Mutations in a minibinder designed against a Thiofilum RrF2 family regulator

The starting design was an 82-residue helical minibinder with no reliably predicted position on its target, an RrF2 family transcriptional regulator from Thiofilum. All structures and binding outcomes described here came from computation, and none was measured.

Target sequence: MTLSEHGWNAIMTMATLATHMGAEALRLKDIRAQVKVSRPYMERTLAKLRQAGLVEGIRGTGGGYYLSKPAHQITLAEIVTAAESPEPHAQWLDMQPTTVEQLVTQEIWREMDNKLHGLLASVTLGSLLRIEQRRPSYKPGLTARLIAKMFPPRLPETGMAY

Starting design: RASIKEKFLKRLSKKKSIFKEFGLNEEDYKSIKEEGLKNVKKFEDANGDDDDDDDEKYERFIDFLLDFIAKLLILEKLIKKI

The predicted pose of the binder on its target:
Amino acid sequence: MTLSEHGWNAIMTMATLATHMGAEALRLKDIRAQVKVSRPYMERTLAKLRQAGLVEGIRGTGGGYYLSKPAHQITLAEIVTAAESPEPHAQWLDMQPTTVEQLVTQEIWREMDNKLHGLLASVTLGSLLRIEQRRPSYKPGLTARLIAKMFPPRLPETGMAY
Amino acid sequence: RASIKEKFLKRLSKKKSIFKEFGLNEEDYKSIKEEGLKNVKKFEDANGDDDDDDDEKYERFIDFLLDFIAKLLILEKLIKKI
């Protein structure tokens, strides 16, 4: 499991939908006002979330997006898994190790991956909304930007961070 | 030639200002250091006495380790507010 700016942006997209208190679908432009990403990026994110069964879309004039199930039934792990692409590191973790060093490194990666998944699975979108209400100065898009600044992505498919 | 432990501590110290931007205090920094050194020791024990094999792999491992530990702690602090 990976958590990058994509996972954070997806969490903030879902949080935006949940705070709308949505009997009504929320339009793409209204979501973008909160998450602060490009239109093509937001459309791709919503498509991934819809494919995972987390979001529904309504076409046409007055259309938009809404949660497919209650926020307290949606874990952050589901959101991140939907939004993050499979990483080359994930494929590397499934490879048979050829050295003791590679075996131990894979075990450390797997342990860290399991811890990340466990933390994300222990938090629902409903629980996260309670945190945001207690911090009115919190700006969701800034967290994703800081994550990207702290851990910039490496080269595309040929340059791996590890 | 610096050991993997020394390389880890050097990289960690360079990240201190960014951690403060995330609202991590000195206690959080100490927690990251302790968890990081625990995993560095596991990696070091697995490599035995072959410290000169590939400095680039050690640097990539350290960067990955710091990224993961910092993200886990940030998430943990968010969860504790629930």
């Amino acid at each position: 499991m990976t958590l990058s700016e994509h996972g954070w942006n997806a969490i903030m997209t879902m949080a935006t939908l949940a705070t709308h208190m949505g009997a009504e679908a929320l339009r793409l432009k209204d979501i973008r006002a909160q998450v602060k990403v490009s239109r093509p990026y937001m459309e791709r994110t919503l498509a991934k979330l819809r494919q995972a069964g987390l979001v529904e879309g309504i076409r046409g004039t007055g259309g938009g997006y809404y949660l497919s199930k209650p926020a307290h039934q949606i874990t952050l792990a589901e959101i991140v898994t939907a939004a993050e692409s499979p990483e080359p590191h994930a494929q590397w973790l499934d490879m048979q190790p050829t050295t003791v060093e590679q075996l131990v490194t894979q075990e450390i990666w797997r342990e860290m991956d399991n811890k990340l998944h466990g933390l994300l699975a222990s938090v629902t979108l409903g629980s996260l909304l309670r945190i945001e209400q207690r911090r009115p100065s919190y700006k969701p898009g800034l967290t994703a930007r800081l994550i990207a600044k702290m851990f910039p992505p490496r080269l595309p498919e040929t340059g791996m961070a590890y | 030639r610096a050991s993997i432990k020394e390389k880890f501590l050097k990289r960690l110290s360079k990240k201190k200002s960014i951690f403060k931007e995330f609202g991590l205090n000195e206690e959080d920094y100490k927690s990251i250091k302790e968890e990081g050194l625990k995993n560095v020791k596991k990696f070091e024990d697995a490599n035995g006495d072959d410290d000169d094999d590939d400095d680039e792999k050690y640097e990539r491992f350290i960067d990955f380790l710091l990224d993961f530990i910092a993200k886990l702690l940030i998430l943990e602090k968010l969860i504790k507010k629930i």

Each candidate was made from, and compared with, the best design at that point, called the parent sequence. Mutations always refer to the binder.

The first candidate combined K42E in helix 2 with R60Q and D67E in helix 3, and the modelled interaction got weaker. The mutations removed positive charge and lengthened an acidic side chain, but neither design docked convincingly, so contacts could not explain the decline.

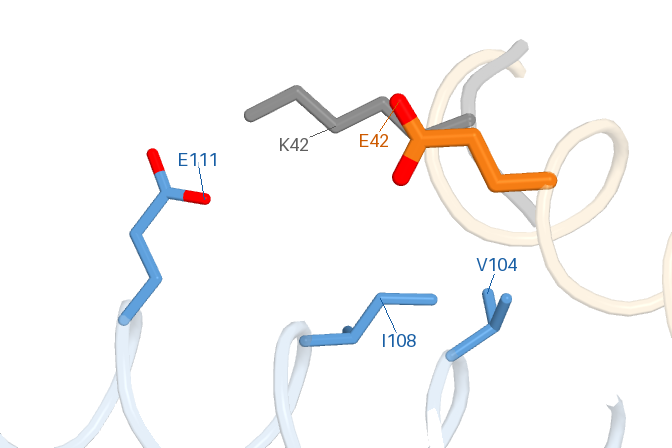
K42E near target V104, I108 and E111, with the old side chain in gray, the new one in orange and target residues in blue. Here and below, any dashes link polar atoms that lie close in one sampled model; only those that persist from model to model count as bonds in the text.

E35Y, in helix 2, weakened the modelled interaction. An aromatic ring replaced a carboxylate, yet the binder's placement remained uncertain and offered no structural explanation.

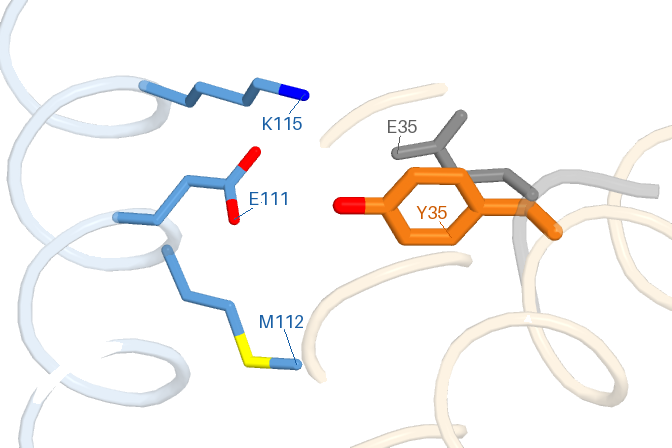
E35Y with target E111, M112 and K115.

With K57L and F61V in helix 3, the modelled interaction became weaker. One mutation removed a charge and the other shrank a hydrophobic side chain. No dependable contacts were available to interpret, and the starting design remained the parent sequence.

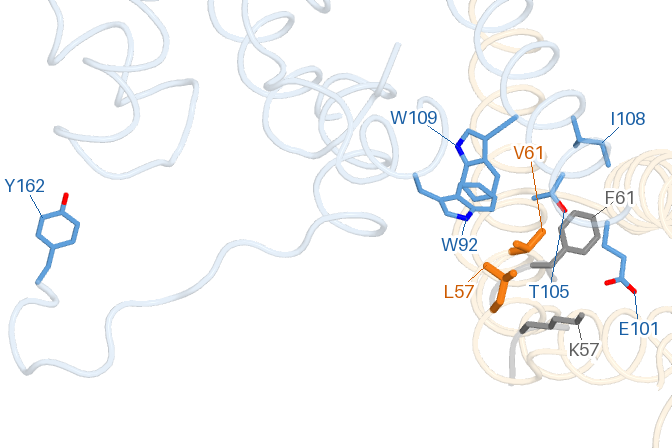
F61V and K57L with target W92, E101, T105, I108 and W109.

K42R and K71Q together made the modelled interaction far stronger. The binder now adopted a well-defined position. Its R42, in helix 2, lay against target I108 and formed a salt bridge with target E111. Its Q71, in helix 3, hydrogen-bonded to the backbone of target L3 and packed against target L3 and F151. A neutral amide probably suited these nonpolar surroundings better than a charged lysine, although the two mutations were not tested separately. Both were carried forward.

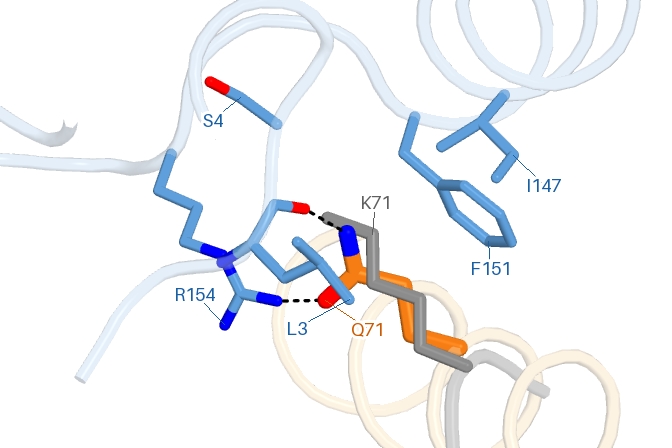
K71Q with target L3, S4, I147, F151 and R154.

The next candidate carried I18Y and F22M in helix 1 plus the reversion R42K, and its modelled interaction was weaker. Binder Y18 added a hydrogen bond to the backbone of target M150, but M22 retained only M150 of the target L146, I147 and M150 patch that F22 had covered. Binder K42 kept the salt bridge to target E111 while losing contact with I108. Reduced packing may have outweighed the new bond.

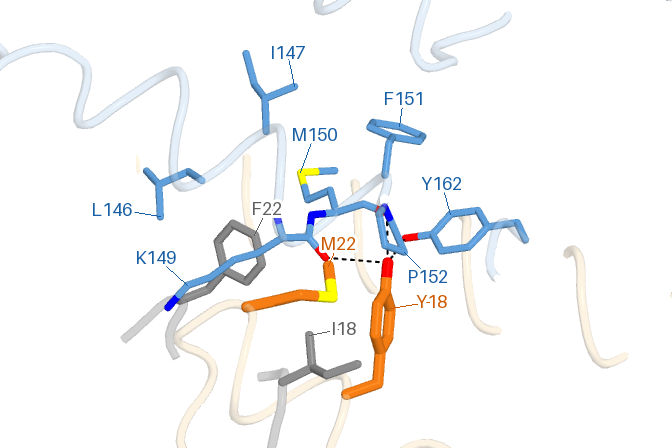
F22M and I18Y with target L146, I147, M150 and F151.

L72I, alone in helix 3, strengthened the modelled interaction. Leucine had touched target K115 and L116, and isoleucine also reached M112 and L119. Binder F61 and L65 gained contact with target W109, while binder E76 replaced E35 as the salt-bridge partner of target K115. Moving the side chain's branch closer to the backbone apparently seated helix 3 better. This candidate became the parent sequence.

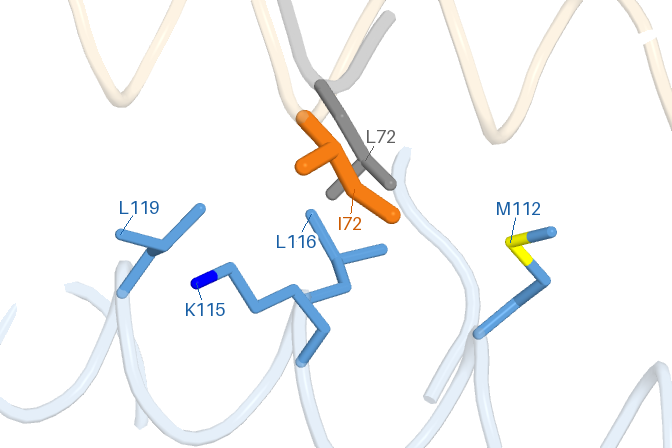
L72I with target M112, K115, L116 and L119.

I82L, at the binder's C-terminus, left the modelled interaction essentially unchanged. Leucine kept the contact with target I131 and exchanged target V123 for S127, suggesting that either isomer could serve at this edge of the interface. The parent sequence kept I82.

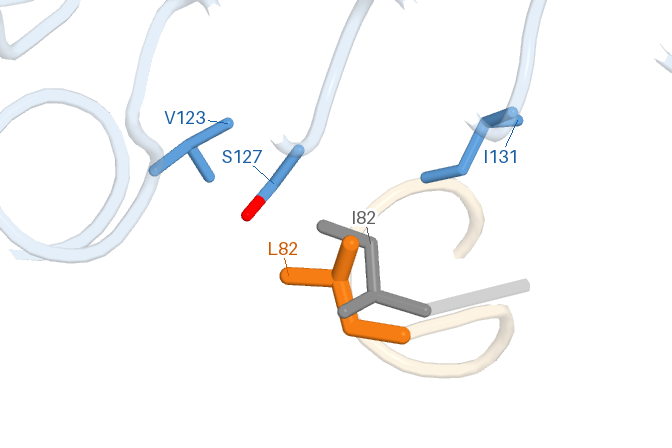
I82L with target V123, S127 and I131.

I18A, N39F and I72F, one in each helix, produced a far weaker modelled interaction. The original residues had rested on target M150, I108 and the M112 to L119 stretch, respectively, but the candidate had no reliable placement. Alanine offered less packing surface and the new rings may have crowded the interface, though no single cause could be identified.

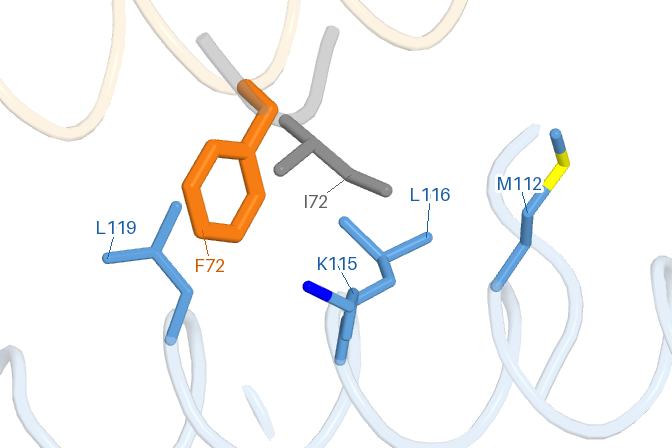
I72F with target M112, K115, L116 and L119.

After F19M, K57R and L65R, the modelled interaction was much weaker. The binder shifted, and its M19 lost the contact F19 had made with target M150. Binder R57 only grazed target T158 and G159, whereas K57 had formed a salt bridge with E101. Binder R65 still touched target W109, but brought a charge to a hydrophobic contact, a plausible cost. The backbone hydrogen bond from binder Q71 also disappeared.

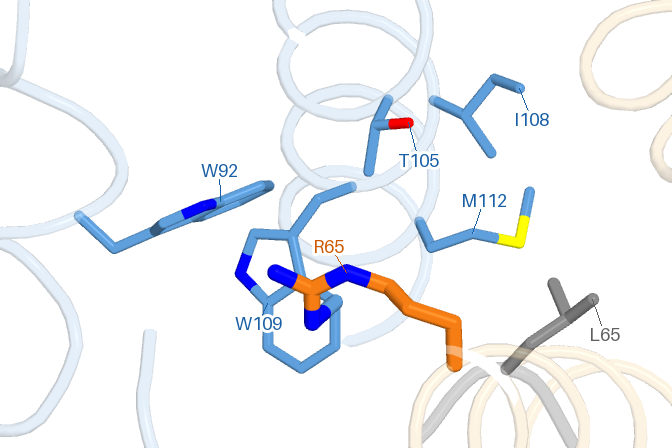
L65R with target W92, T105, I108, W109 and M112.

Combining F22D, E35K and I72M weakened the modelled interaction greatly. Binder D22 gave up the packing on target I147 and M150, K35 found no consistent partner, and M72 lost target M112. As the binder moved, its L65 and F68 left target W109. Aspartate was probably a poor match for the nonpolar patch, and flexible methionine may have positioned helix 3 less well than isoleucine.

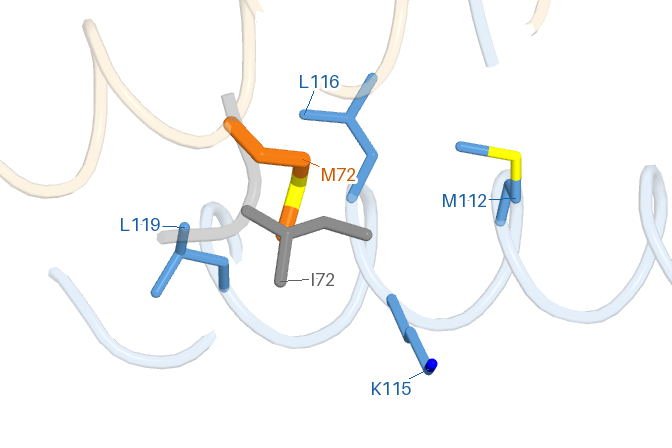
I72M with target M112, K115, L116 and L119.

A70E and I74W, both in helix 3, made the modelled interaction far weaker. Binder A70 had packed against target F151, and I74 against M150 and F151. The candidate no longer docked convincingly, perhaps because this nonpolar surface could not accommodate the added charge, the bulky indole or both.

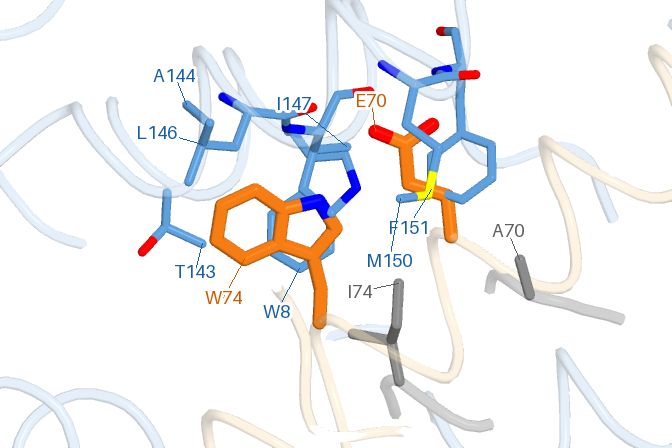
I74W and A70E, laid onto the parent sequence's pose, with target W8, I147, M150 and F151.

For K15S, F61K and the reversion I72L, the modelled interaction came out weaker. Binder S15 packed on target M150, which K15 had only brushed, and L72 kept the same partners as isoleucine. Binder K61, however, left target I108 and W109 for W92. The binder shifted, losing the K57 salt bridge and the Q71 hydrogen bond. Loss of the aromatic ring likely contributed, although leucine at binder position 72 had already fared less well than isoleucine.

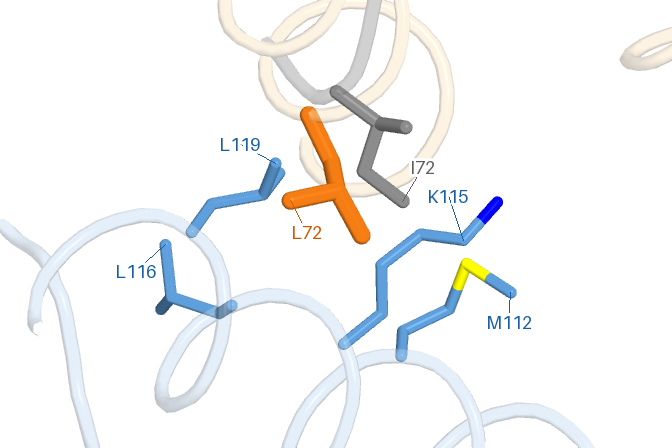
I72L with target M112, K115, L116 and L119.

F22M paired with L75V gave a stronger modelled interaction. Binder M22 moved from target I147 and M150 to P152, while the smaller V75, in helix 3, kept leucine's contacts with target L119 and L120. Some packing was lost elsewhere, including that of binder L65 on target W109, so the contacts did not readily explain the gain. F22M had also appeared in a weaker candidate, leaving its own effect uncertain. Both mutations entered the parent sequence.

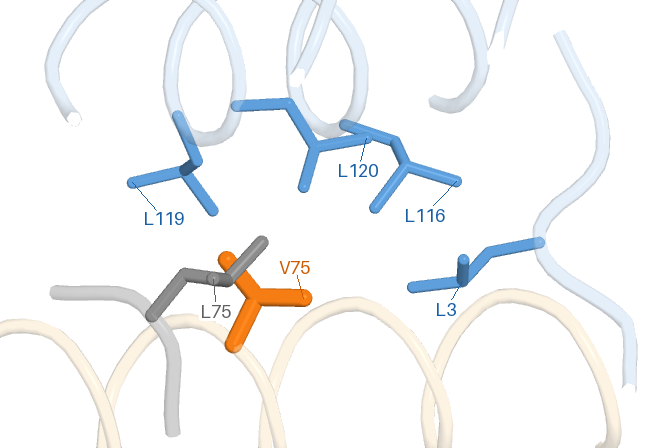
L75V with target L3, L116, L119 and L120.

R42E, Q71I and I74L sharply weakened the modelled interaction. The binder lost its defined position. Its E42 put a negative charge where arginine had paired with target E111, and the I71 side chain could not reproduce glutamine's hydrogen bond to target L3. Either change could plausibly have dislodged it, obscuring the effect of leucine where binder I74 had met target F151.

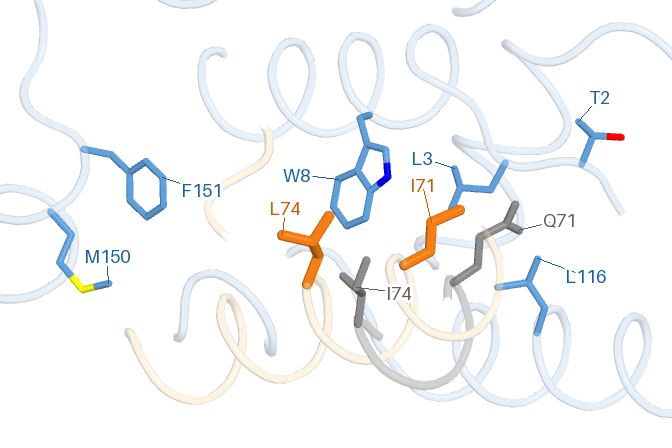
Q71I and I74L with target L3, W8, L116, M150 and F151.

The modelled interaction under E21K, F64T and I74V grew stronger. Binder K21 lightly touched target P152, where glutamate had made no lasting contact. Binder T64 stayed on target W109 despite its smaller size, and V74 moved from target F151 to W8. Binder L65 regained target W109, although M22 lost target P152 and I82 lost target I131. Smaller side chains may have let helix 3 settle more comfortably. All three mutations were carried forward.

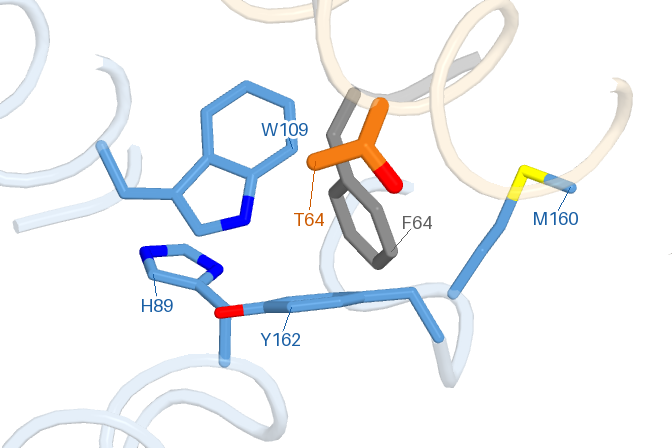
F64T with target H89, W109, M160 and Y162.

N39S in helix 2 and N47V in the following loop made no appreciable difference to the modelled interaction. Binder S39 still met target I108 and V47 still met target E101, suggesting that neither contact depended on the asparagine amide. The parent sequence was retained.

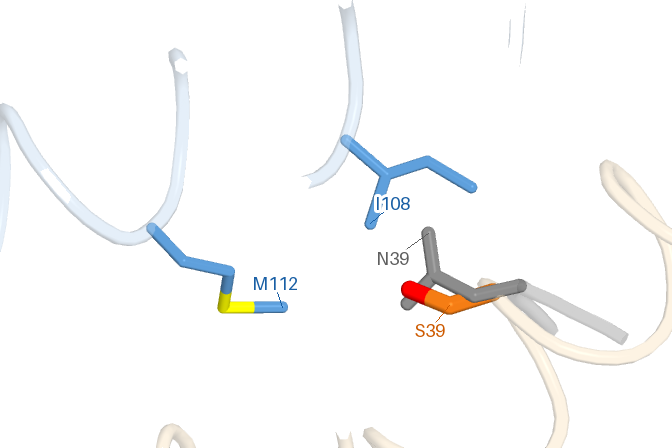
N39S with target I108 and M112.

D63Y, T64F and I69W, all in helix 3, yielded a much weaker modelled interaction. Binder Y63 barely reached target H89, F64 added H89 to its contact with W109, and W69 added target K115 to M112. The binder shifted, however, pulling its F61 and L65 off target W109 and bringing its D52 near the like-charged target E101. The added rings probably displaced the helix at a cost greater than their new packing repaid.

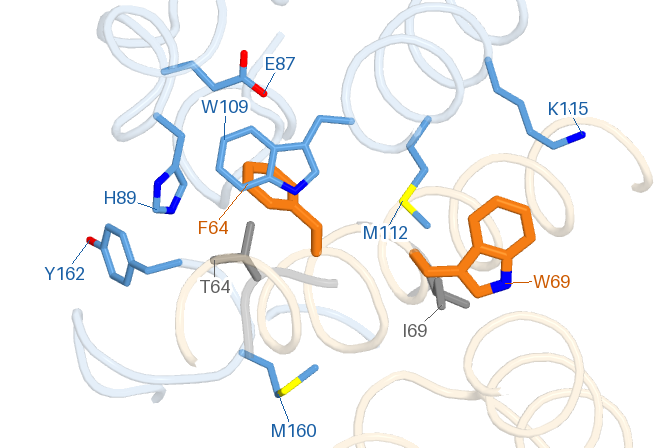
T64F and I69W with target H89, W109, M112 and K115.

The best design overall carried E21K, F22M, K42R, F64T, K71Q, L72I, I74V and L75V. Its modelled interaction was far stronger than that of the starting design, and its interface was predicted with confidence.

Final design: RASIKEKFLKRLSKKKSIFKKMGLNEEDYKSIKEEGLKNVKRFEDANGDDDDDDDEKYERFIDTLLDFIAQILVVEKLIKKI

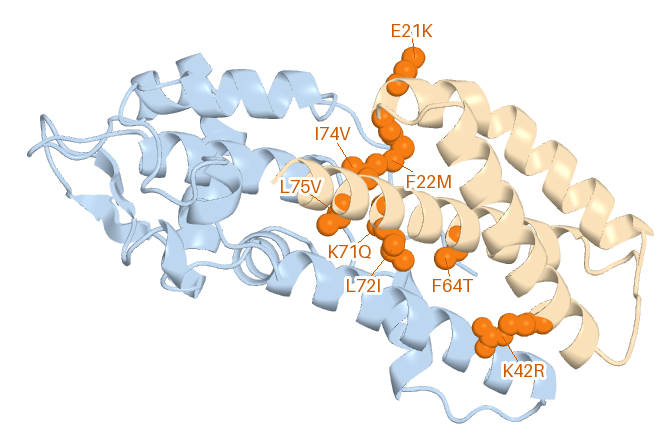
The whole final complex, with the target in pale blue, the binder in pale orange and side chains that differ from the start as orange spheres.

The predictions favored a mostly hydrophobic helix 3 laid along the target surface from T105 to L128. Binder F61, T64, L65 and F68 gathered around target W109, with I69 and I72 on target M112. Binder V75, L78, I79 and I82 continued the packing across target L119, L120, V123 and L128. Isoleucine was preferred to leucine at binder position 72, the only gain traced to a single mutation. Compact, branched residues at binder positions 64, 74 and 75 were favored as parts of combinations, while positions 39, 47 and 82 tolerated the substitutions in the neutral candidates.

The favored polar contacts came from binder R42, pairing with target E111 while packing on I108, binder Q71, bonding to the target L3 backbone, and binder E76, pairing with target K115. The predictions argued against an acidic residue at binder position 22 or 42, loss of the amide at 71, charges at 61, 65 or 70, and large rings at 69, 72 or 74, although each of these was tested only alongside other mutations.